The target is methionyl-tRNA formyltransferase from Nitrincola nitratireducens, possibly just one domain of it: MHLARHVRGLNPWPVAWCQLNDQILRVWDAQAIDTNTPHAEPGTLVAITKEQLIIAVGEGALALNTIQLPGHKAQPVSALLNGKHPFLLQQRFY

The starting binder was a nanobody, numbered here sequentially along its chain: DVQLVESGGGLVQPGGSLRLSCAASGRTSSIKSVGWFRQAPGKEREFVVAIPVPLKGNDAVSLEGRFTISRDNAKNTVYLQINSLRPEDTAVYYCASKLRDSYYGASSPEDYDYWGQGTLVTVSS

This is the structural model for those sequences.
Amino acid sequence: MHLARHVRGLNPWPVAWCQLNDQILRVWDAQAIDTNTPHAEPGTLVAITKEQLIIAVGEGALALNTIQLPGHKAQPVSALLNGKHPFLLQQRFY
Amino acid sequence: DVQLVESGGGLVQPGGSLRLSCAASGRTSSIKSVGWFRQAPGKEREFVVAIPVPLKGNDAVSLEGRFTISRDNAKNTVYLQINSLRPEDTAVYYCASKLRDSYYGASSPEDYDYWGQGTLVTVSS
């Protein structure tokens, strides 16, 4: 819920953030997807594509394009998905 | 063991649509996720999308662009709807299943346990 409220309608300024596994992630680039509302709880990782993490929100979904893990540079999701990463389908982002 | 069968491929005109199906049988309760991959002639296999299975409901998830992925839990079937087809979508489309959660890439073919034989999509004018 916190991420959806902060990132909806946002550009890179200001940087939004969310929590995954008790860690704070910064979201540098995200995009609202005008789609049917998934039945998953808000914050649930409902799909992974080559370049995006798709997160359920209250109305529609949020596609995350660029994120920053703690202690690392901001990276495109595509780069993060090439190696070991913390994302599991059905996890909740807060 | 899990068996996966893709269907729904065919020859279509640019701008058309297809719905690909991935029907699972066997130990389907063990499946944690399903991914779609495609391989165009002369190219390496490319990751398209992955979703959890099971997820509550029979949600459709619209992806950026022209793809929608959905599922029918009662039929153990995952669907990939491809709209506004282009010649570059020509490929053999494969579905694959994982039986375990993995921190490696939904995008890594090596992490998938079972694969279908593929269904050919040809987009030509």
């Amino acid at each position: 819920m916190h991420l959806a409220r902060h990132v909806r309608g946002l550009n890179p300024w200001p940087v939004a953030w969310c929590q995954l596994n008790d860690q704070i992630l910064r979201v540098w680039d995200a995009q609202a997807i005008d789609t049917n509302t998934p039945h998953a709880e808000p914050g649930t990782l409902v799909a992974i594509t080559k370049e995006q993490l798709i997160i359920a929100v209250g109305e529609g979904a949020l596609a995350l394009n660029t994120i920053q893990l703690p202690g690392h540079k901001a990276q495109p999701v595509s780069a993060l998905l090439n190696g070991k990463h913390p994302f599991l389908l059905q996890q909740r982002f807060y | 063991d899990v068996q996966l069968v893709e269907s729904g491929g065919g020859l279509v005109q640019p701008g058309g649509s297809l719905r690909l199906s991935c029907a699972a049988s066997g130990r389907t309760s063990s499946i944690k996720s399903v991914g779609w991959f495609r391989q165009a002639p002369g190219k390496e296999r490319e990751f398209v999308v992955a979703i959890p299975v099971p997820l509550k409901g029979n949600d459709a998830v619209s992806l950026e662009g022209r793809f929608t992925i959905s599922r029918d839990n009662a039929k153990n079937t995952v669907y990939l709807q491809i709209n506004s087809l282009r010649p570059e979508d020509t490929a053999v489309y494969y579905c694959a299943s994982k039986l375990r959660d993995s921190y490696y890439g939904a995008s890594s073919p090596e992490d998938y346990d079972y694969w279908g034989q593929g269904t050919l999509v040809t987009v030509s004018s």

The site centred on a target strand running through Val46 and Ile48. The nanobody's CDR2 lay along it, with Ala50 hydrogen bonding backbone to backbone with target Ile48. Nearby, framework Phe47 rested on target Ile48, Thr49 and Lys50, and framework Glu46 formed a salt bridge with that lysine. CDR2 also reached target loops at His39 and at Leu89 and Gln90, while CDR3 met the stretch around target His85. All structures and binding changes described here were computed, not observed in an experiment.

The first variant changed isoleucine 51 to phenylalanine and proline 54 to isoleucine in CDR2, and was predicted to weaken binding. Ile51 had rested against target Ala47, while Pro54 had grazed target Gln90. The variant could not be placed reliably on the target, so its contacts offer no explanation. The starting design remained the template, the running best on which each variant was built and judged.

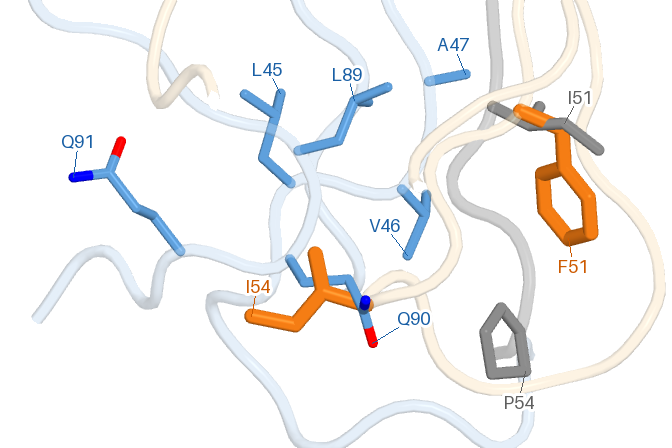
Isoleucine 51 to phenylalanine and proline 54 to isoleucine, overlaid on the earlier pose near target Ala47 and Gln90, with old side chains gray, new ones orange and target residues blue. These views use one predicted model apiece and draw its polar contacts as dashes; a bond that most other predictions lack is treated as absent in the text.

Mutating proline 52 to alanine, also in CDR2, was predicted to strengthen binding. Alanine kept proline's contacts with target Val46, Leu89 and Gln90 and added a backbone hydrogen bond to Val46. Proline has no amide hydrogen to donate, so replacing it probably let CDR2 pair further along the target strand. The backbones of binder Lys32 and Val53 also gained bonds to target Gln90, although a few contacts were lost, including binder Tyr103's backbone pairing with target His85. This became the template.

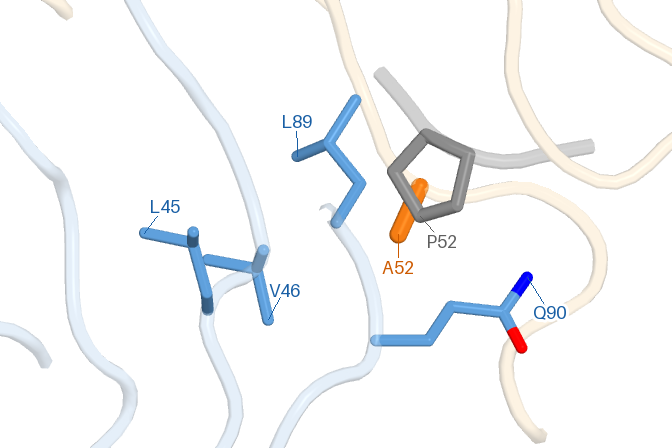
Proline 52 to alanine, beside target Val46, Leu89 and Gln90.

Changing glycine 57 to leucine and aspartate 59 to asparagine was predicted to weaken binding. In this part of CDR2, Gly57 had brushed target His39 and Asp59 had hydrogen bonded to it. Their replacements leaned on target Pro38 and Asn36, respectively. Losing the bond to the histidine may have cost more than the new packing returned.

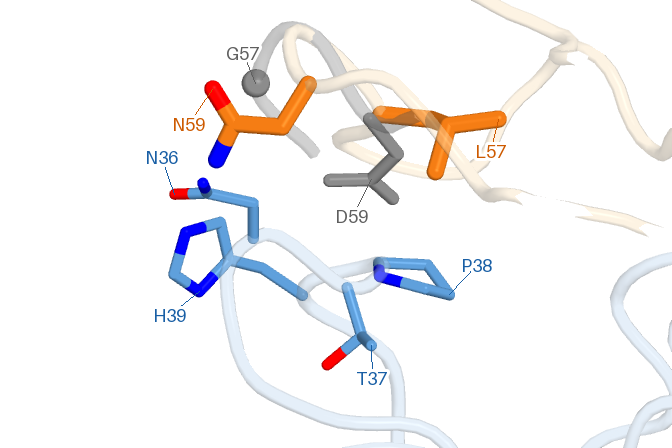
Glycine 57 to leucine and aspartate 59 to asparagine near target Asn36, Pro38 and His39, with the old binder overlaid on the new pose.

In CDR3, aspartate 101 to asparagine with tyrosine 104 to lysine left predicted binding about the same. Position 101 had no stable contact in either form. Tyr104 had lain against target Lys84, whereas the new lysine only skimmed target Leu88, suggesting that the aromatic contact was dispensable.

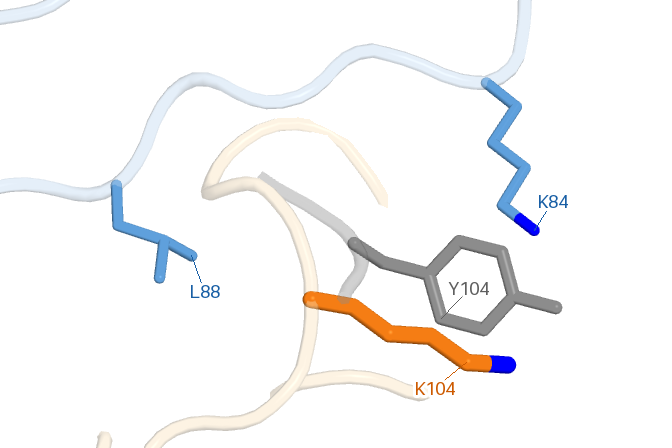
Tyrosine 104 to lysine, with target Lys84 and Leu88.

Glycine 57 to leucine was next paired with serine 107 to threonine in CDR3, and predicted binding held level. Leu57 found no lasting partner. Ser107's hydrogen bond to the backbone of target Leu81 gave way to faint contacts with target Ile48, Leu81 and His85. Leucine's being tolerated here hints that Asn59 was the earlier problem, though neither was tested alone.

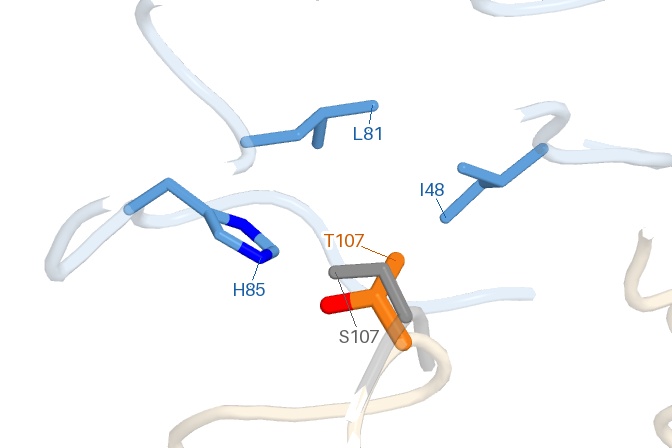
Serine 107 to threonine, among target Ile48, Leu81 and His85.

A variant carrying alanine 52 to phenylalanine and glycine 57 to valine was predicted to weaken binding. Phe52 kept the backbone bond to target Val46 and reached target Ala47 and Ile48, but no longer touched Gln90. Binder Lys32 and Val53 lost their bonds to that glutamine too, and Val57 made no stable contact. The bulky ring may have pushed these binder loops away from target Gln90, although the valine could share the blame.

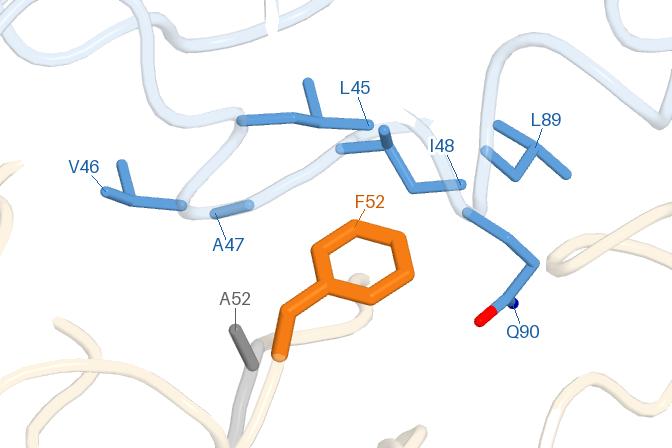
Alanine 52 to phenylalanine, with target Val46, Ala47, Ile48, Leu89 and Gln90.

Two CDR1 mutations, isoleucine 31 to threonine and lysine 32 to glutamate, were together predicted to strengthen binding. Thr31 lightly touched target Gln90, where isoleucine had had no regular partner. Glu32 preserved the backbone bond to Gln90 and added packing against target Leu88 and Leu89. It formed no salt bridge, so a closer fit to this loop seems a likelier explanation than charge pairing. Both mutations entered the template.

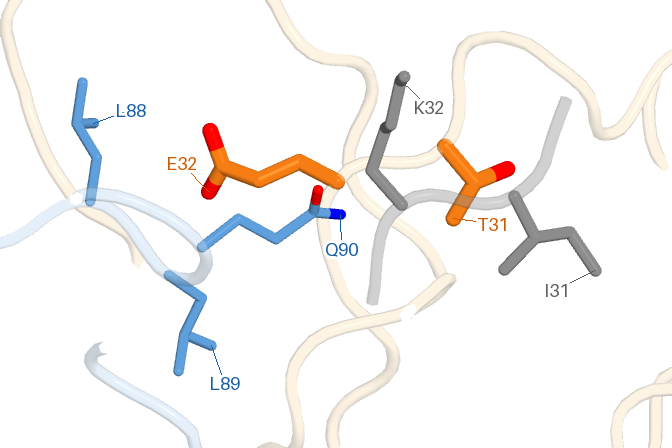
Isoleucine 31 to threonine and lysine 32 to glutamate, beside target Leu88, Leu89 and Gln90.

Lysine 56 to alanine in CDR2, combined with arginine 100 to threonine in CDR3, was predicted to weaken binding. Ala56 still touched target His39 but could not keep the lysine's salt bridge with target Glu41. Thr100 gave up the arginine's slight contact with target Gln90. The missing charge pair is a plausible cause, but the two effects were not separated.

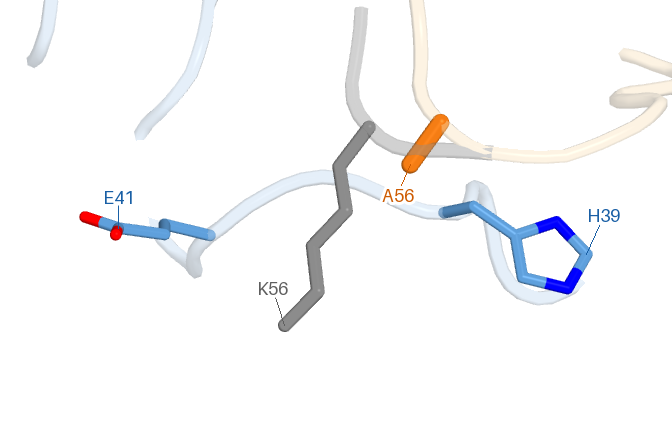
Lysine 56 to alanine, with target His39 and Glu41.

Changing glycine 57 to asparagine and aspartate 59 to glutamate was predicted to weaken binding sharply. Position 57 still grazed target His39, and Glu59 kept the bond to that residue's backbone while adding packing on it and on target Pro38. Farther away, binder Glu32 lost contact with target Leu89. These modest changes do not explain so large a drop.

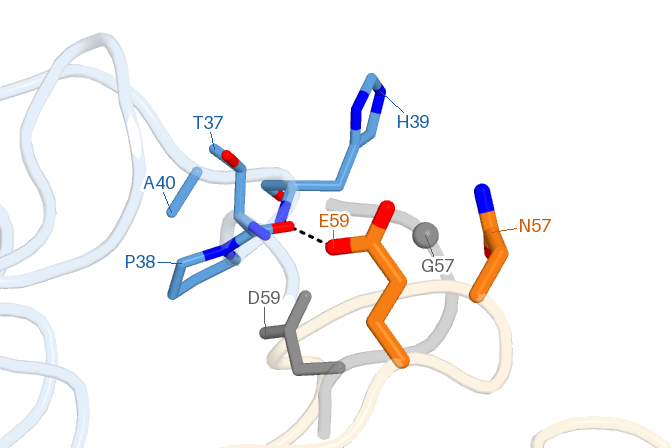
Glycine 57 to asparagine and aspartate 59 to glutamate, along target Thr37 to Ala40.

The combination of proline 54 to asparagine and serine 107 to threonine was predicted to strengthen binding. Little changed at either position: Asn54 brushed target Gln90 as proline had, and Thr107 bonded to target His85 and the Leu81 backbone, as serine did in this template. However, binder Leu55 moved from target Val46 to Gln90, and binder Glu32 also settled against Gln90. Removing a rigid proline may have let CDR2 adjust, though the threonine could have contributed. Both were carried forward.

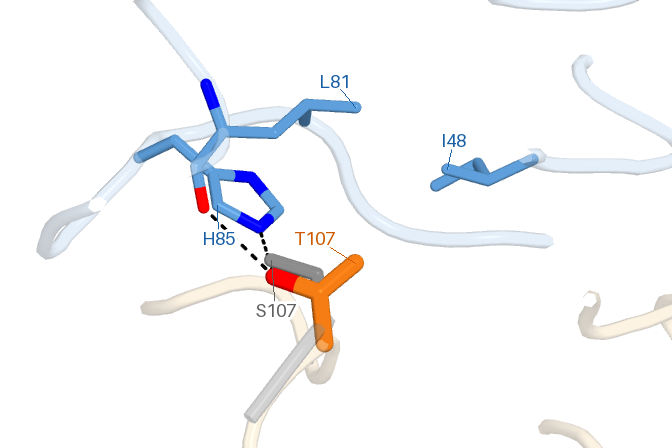
Serine 107 to threonine, near target Ile48, Leu81 and His85.

With asparagine 58 to histidine in CDR2 and alanine 106 to serine in CDR3, predicted binding was essentially unchanged. His58 lost the backbone hydrogen bond to target His39, while Ser106 turned a glancing contact with target His85 into a bond from its own backbone. Binder Tyr104 gained a bond to target Lys84, and binder Thr107 lost one to His85. The gains and losses may have cancelled.

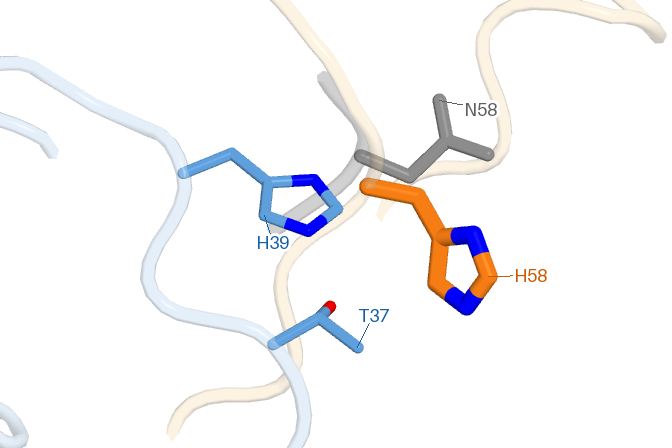
Asparagine 58 to histidine, beside target Thr37 and His39.

On its own, glycine 105 to asparagine made no appreciable difference to predicted binding. This CDR3 glycine had paired with the backbone of target His85. Asparagine instead packed against that histidine and bonded to it and to the backbone of target Leu81, while binder Thr107 lost its bond to His85. The loop apparently traded one polar arrangement for another of similar worth.

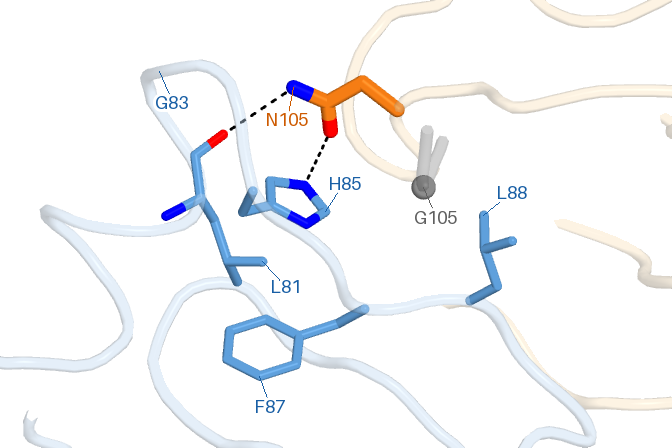
Glycine 105 to asparagine, with target Leu81, His85 and Leu88.

Mutating alanine 52 to glutamine and asparagine 58 to glutamate was predicted to weaken binding greatly. Gln52 held on to target Val46 but lost Leu89 and Gln90, and Glu58 lost the backbone bond to target His39. The binder's pose shifted, and its Glu32 also parted from target Leu89 and Gln90. As with phenylalanine, a larger residue at 52 coincided with lost Gln90 contacts, suggesting limited room, although Glu58 may have played a part.

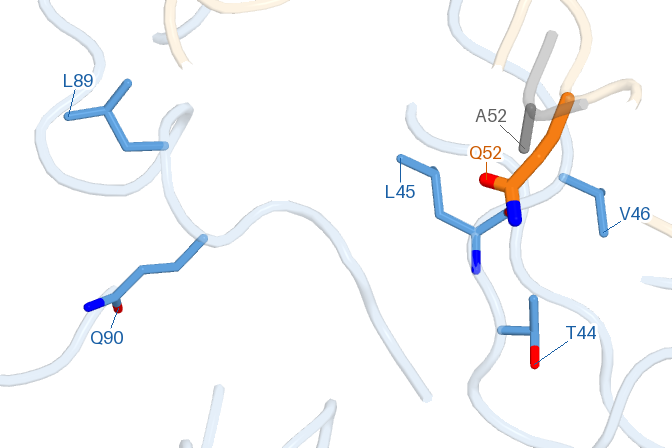
Alanine 52 to glutamine, near target Val46, Leu89 and Gln90.

The single mutation of asparagine 58 to glutamine left predicted binding about where it was. The backbone bond to target His39 disappeared, leaving only a light touch on target Pro38. That particular bond therefore seems to have contributed little.

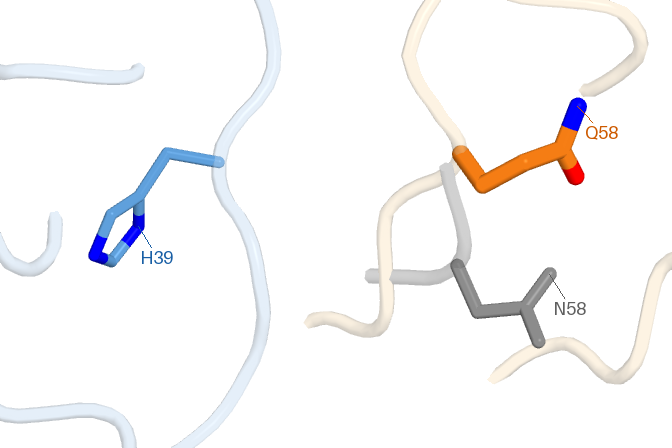
Asparagine 58 to glutamine, beside target His39.

In CDR3, tyrosine 103 to arginine and tyrosine 104 to threonine were predicted to be roughly neutral for binding. Position 103 skimmed target Leu88 either way. Thr104 left target Lys84 to lie against His85, Pro86 and Leu88 and bond to the His85 backbone. Binder Gly105 and Thr107 lost their hydrogen bonds to the target, which may have offset that gain.

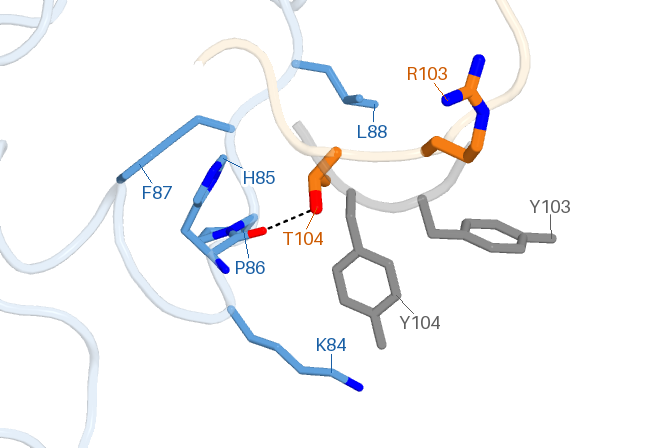
Tyrosine 103 to arginine and tyrosine 104 to threonine, along target Lys84 to Leu88.

Changing isoleucine 51 to leucine had little effect on predicted binding. Both isomers made only marginal contact with target Val46, Ala47 and Leu89, consistent with a conservative swap at a CDR2 side chain that does little at the interface.

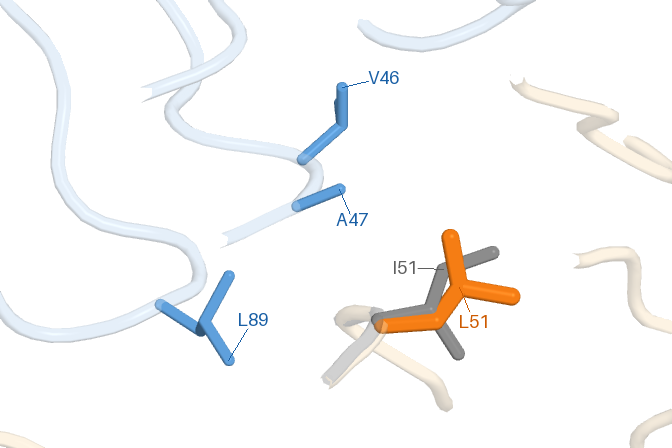
Isoleucine 51 to leucine, with target Val46, Ala47 and Leu89.

Serine 33 to glycine, in CDR1, was predicted to leave binding much the same. Removing the side chain reduced its packing on target Leu89 to a slight touch, so that contact was probably not essential.

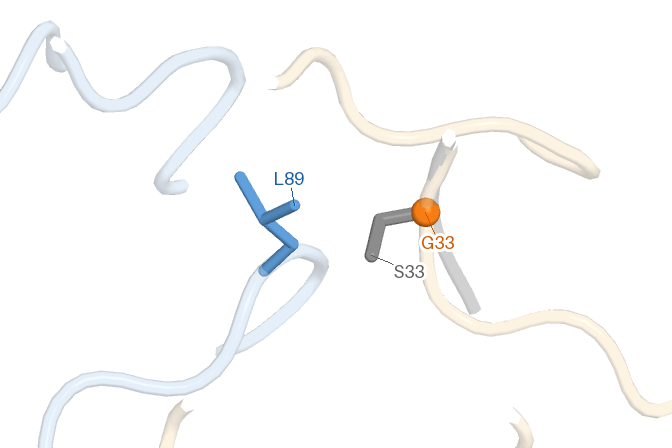
Serine 33 to glycine, beside target Leu89.

The best design overall combined isoleucine 31 to threonine, lysine 32 to glutamate, proline 52 to alanine, proline 54 to asparagine and serine 107 to threonine. Together, these were predicted to strengthen binding greatly over the start, and the modelled interface was a confident one.

Its sequence was: DVQLVESGGGLVQPGGSLRLSCAASGRTSSTESVGWFRQAPGKEREFVVAIAVNLKGNDAVSLEGRFTISRDNAKNTVYLQINSLRPEDTAVYYCASKLRDSYYGATSPEDYDYWGQGTLVTVSS

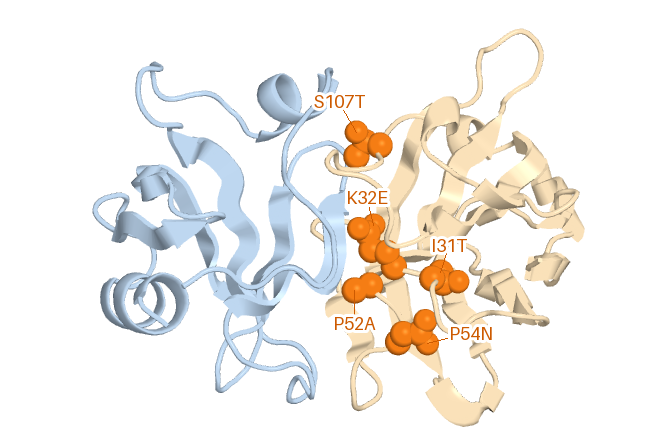
The whole final complex, with the target pale blue, the binder pale orange and side chains that differ from the start as orange spheres.

Against this target, the predictions favor a binder that pairs its backbone with the strand at Val46 and Ile48 while staying close to the loop at Leu89 and Gln90. Binder positions 50 and 52 supply the pairing, and 52 does best with a small side chain and a free backbone amide. Alanine there was the only improvement traced to a single mutation. Binder Glu32, Val53 and Leu55 gather around target Gln90, and the predictions favor Thr31 with Glu32, and Asn54 with Thr107, as pairs. Framework Glu46 and Phe47 offer a negative charge and an aromatic surface at target Lys50, though neither was varied.

Near target His39 and Glu41, the predictions favor keeping the binder's positive Lys56 and short, acidic Asp59. Replacing either, enlarging residue 52, or combining Phe51 with Ile54 is best avoided, with the caveat that each of those results came from a double mutation. Binder positions 33 and 58 and CDR3 residues 103 to 106 were more forgiving, but new hydrogen bonds around target His85 tended to displace existing ones without strengthening predicted binding.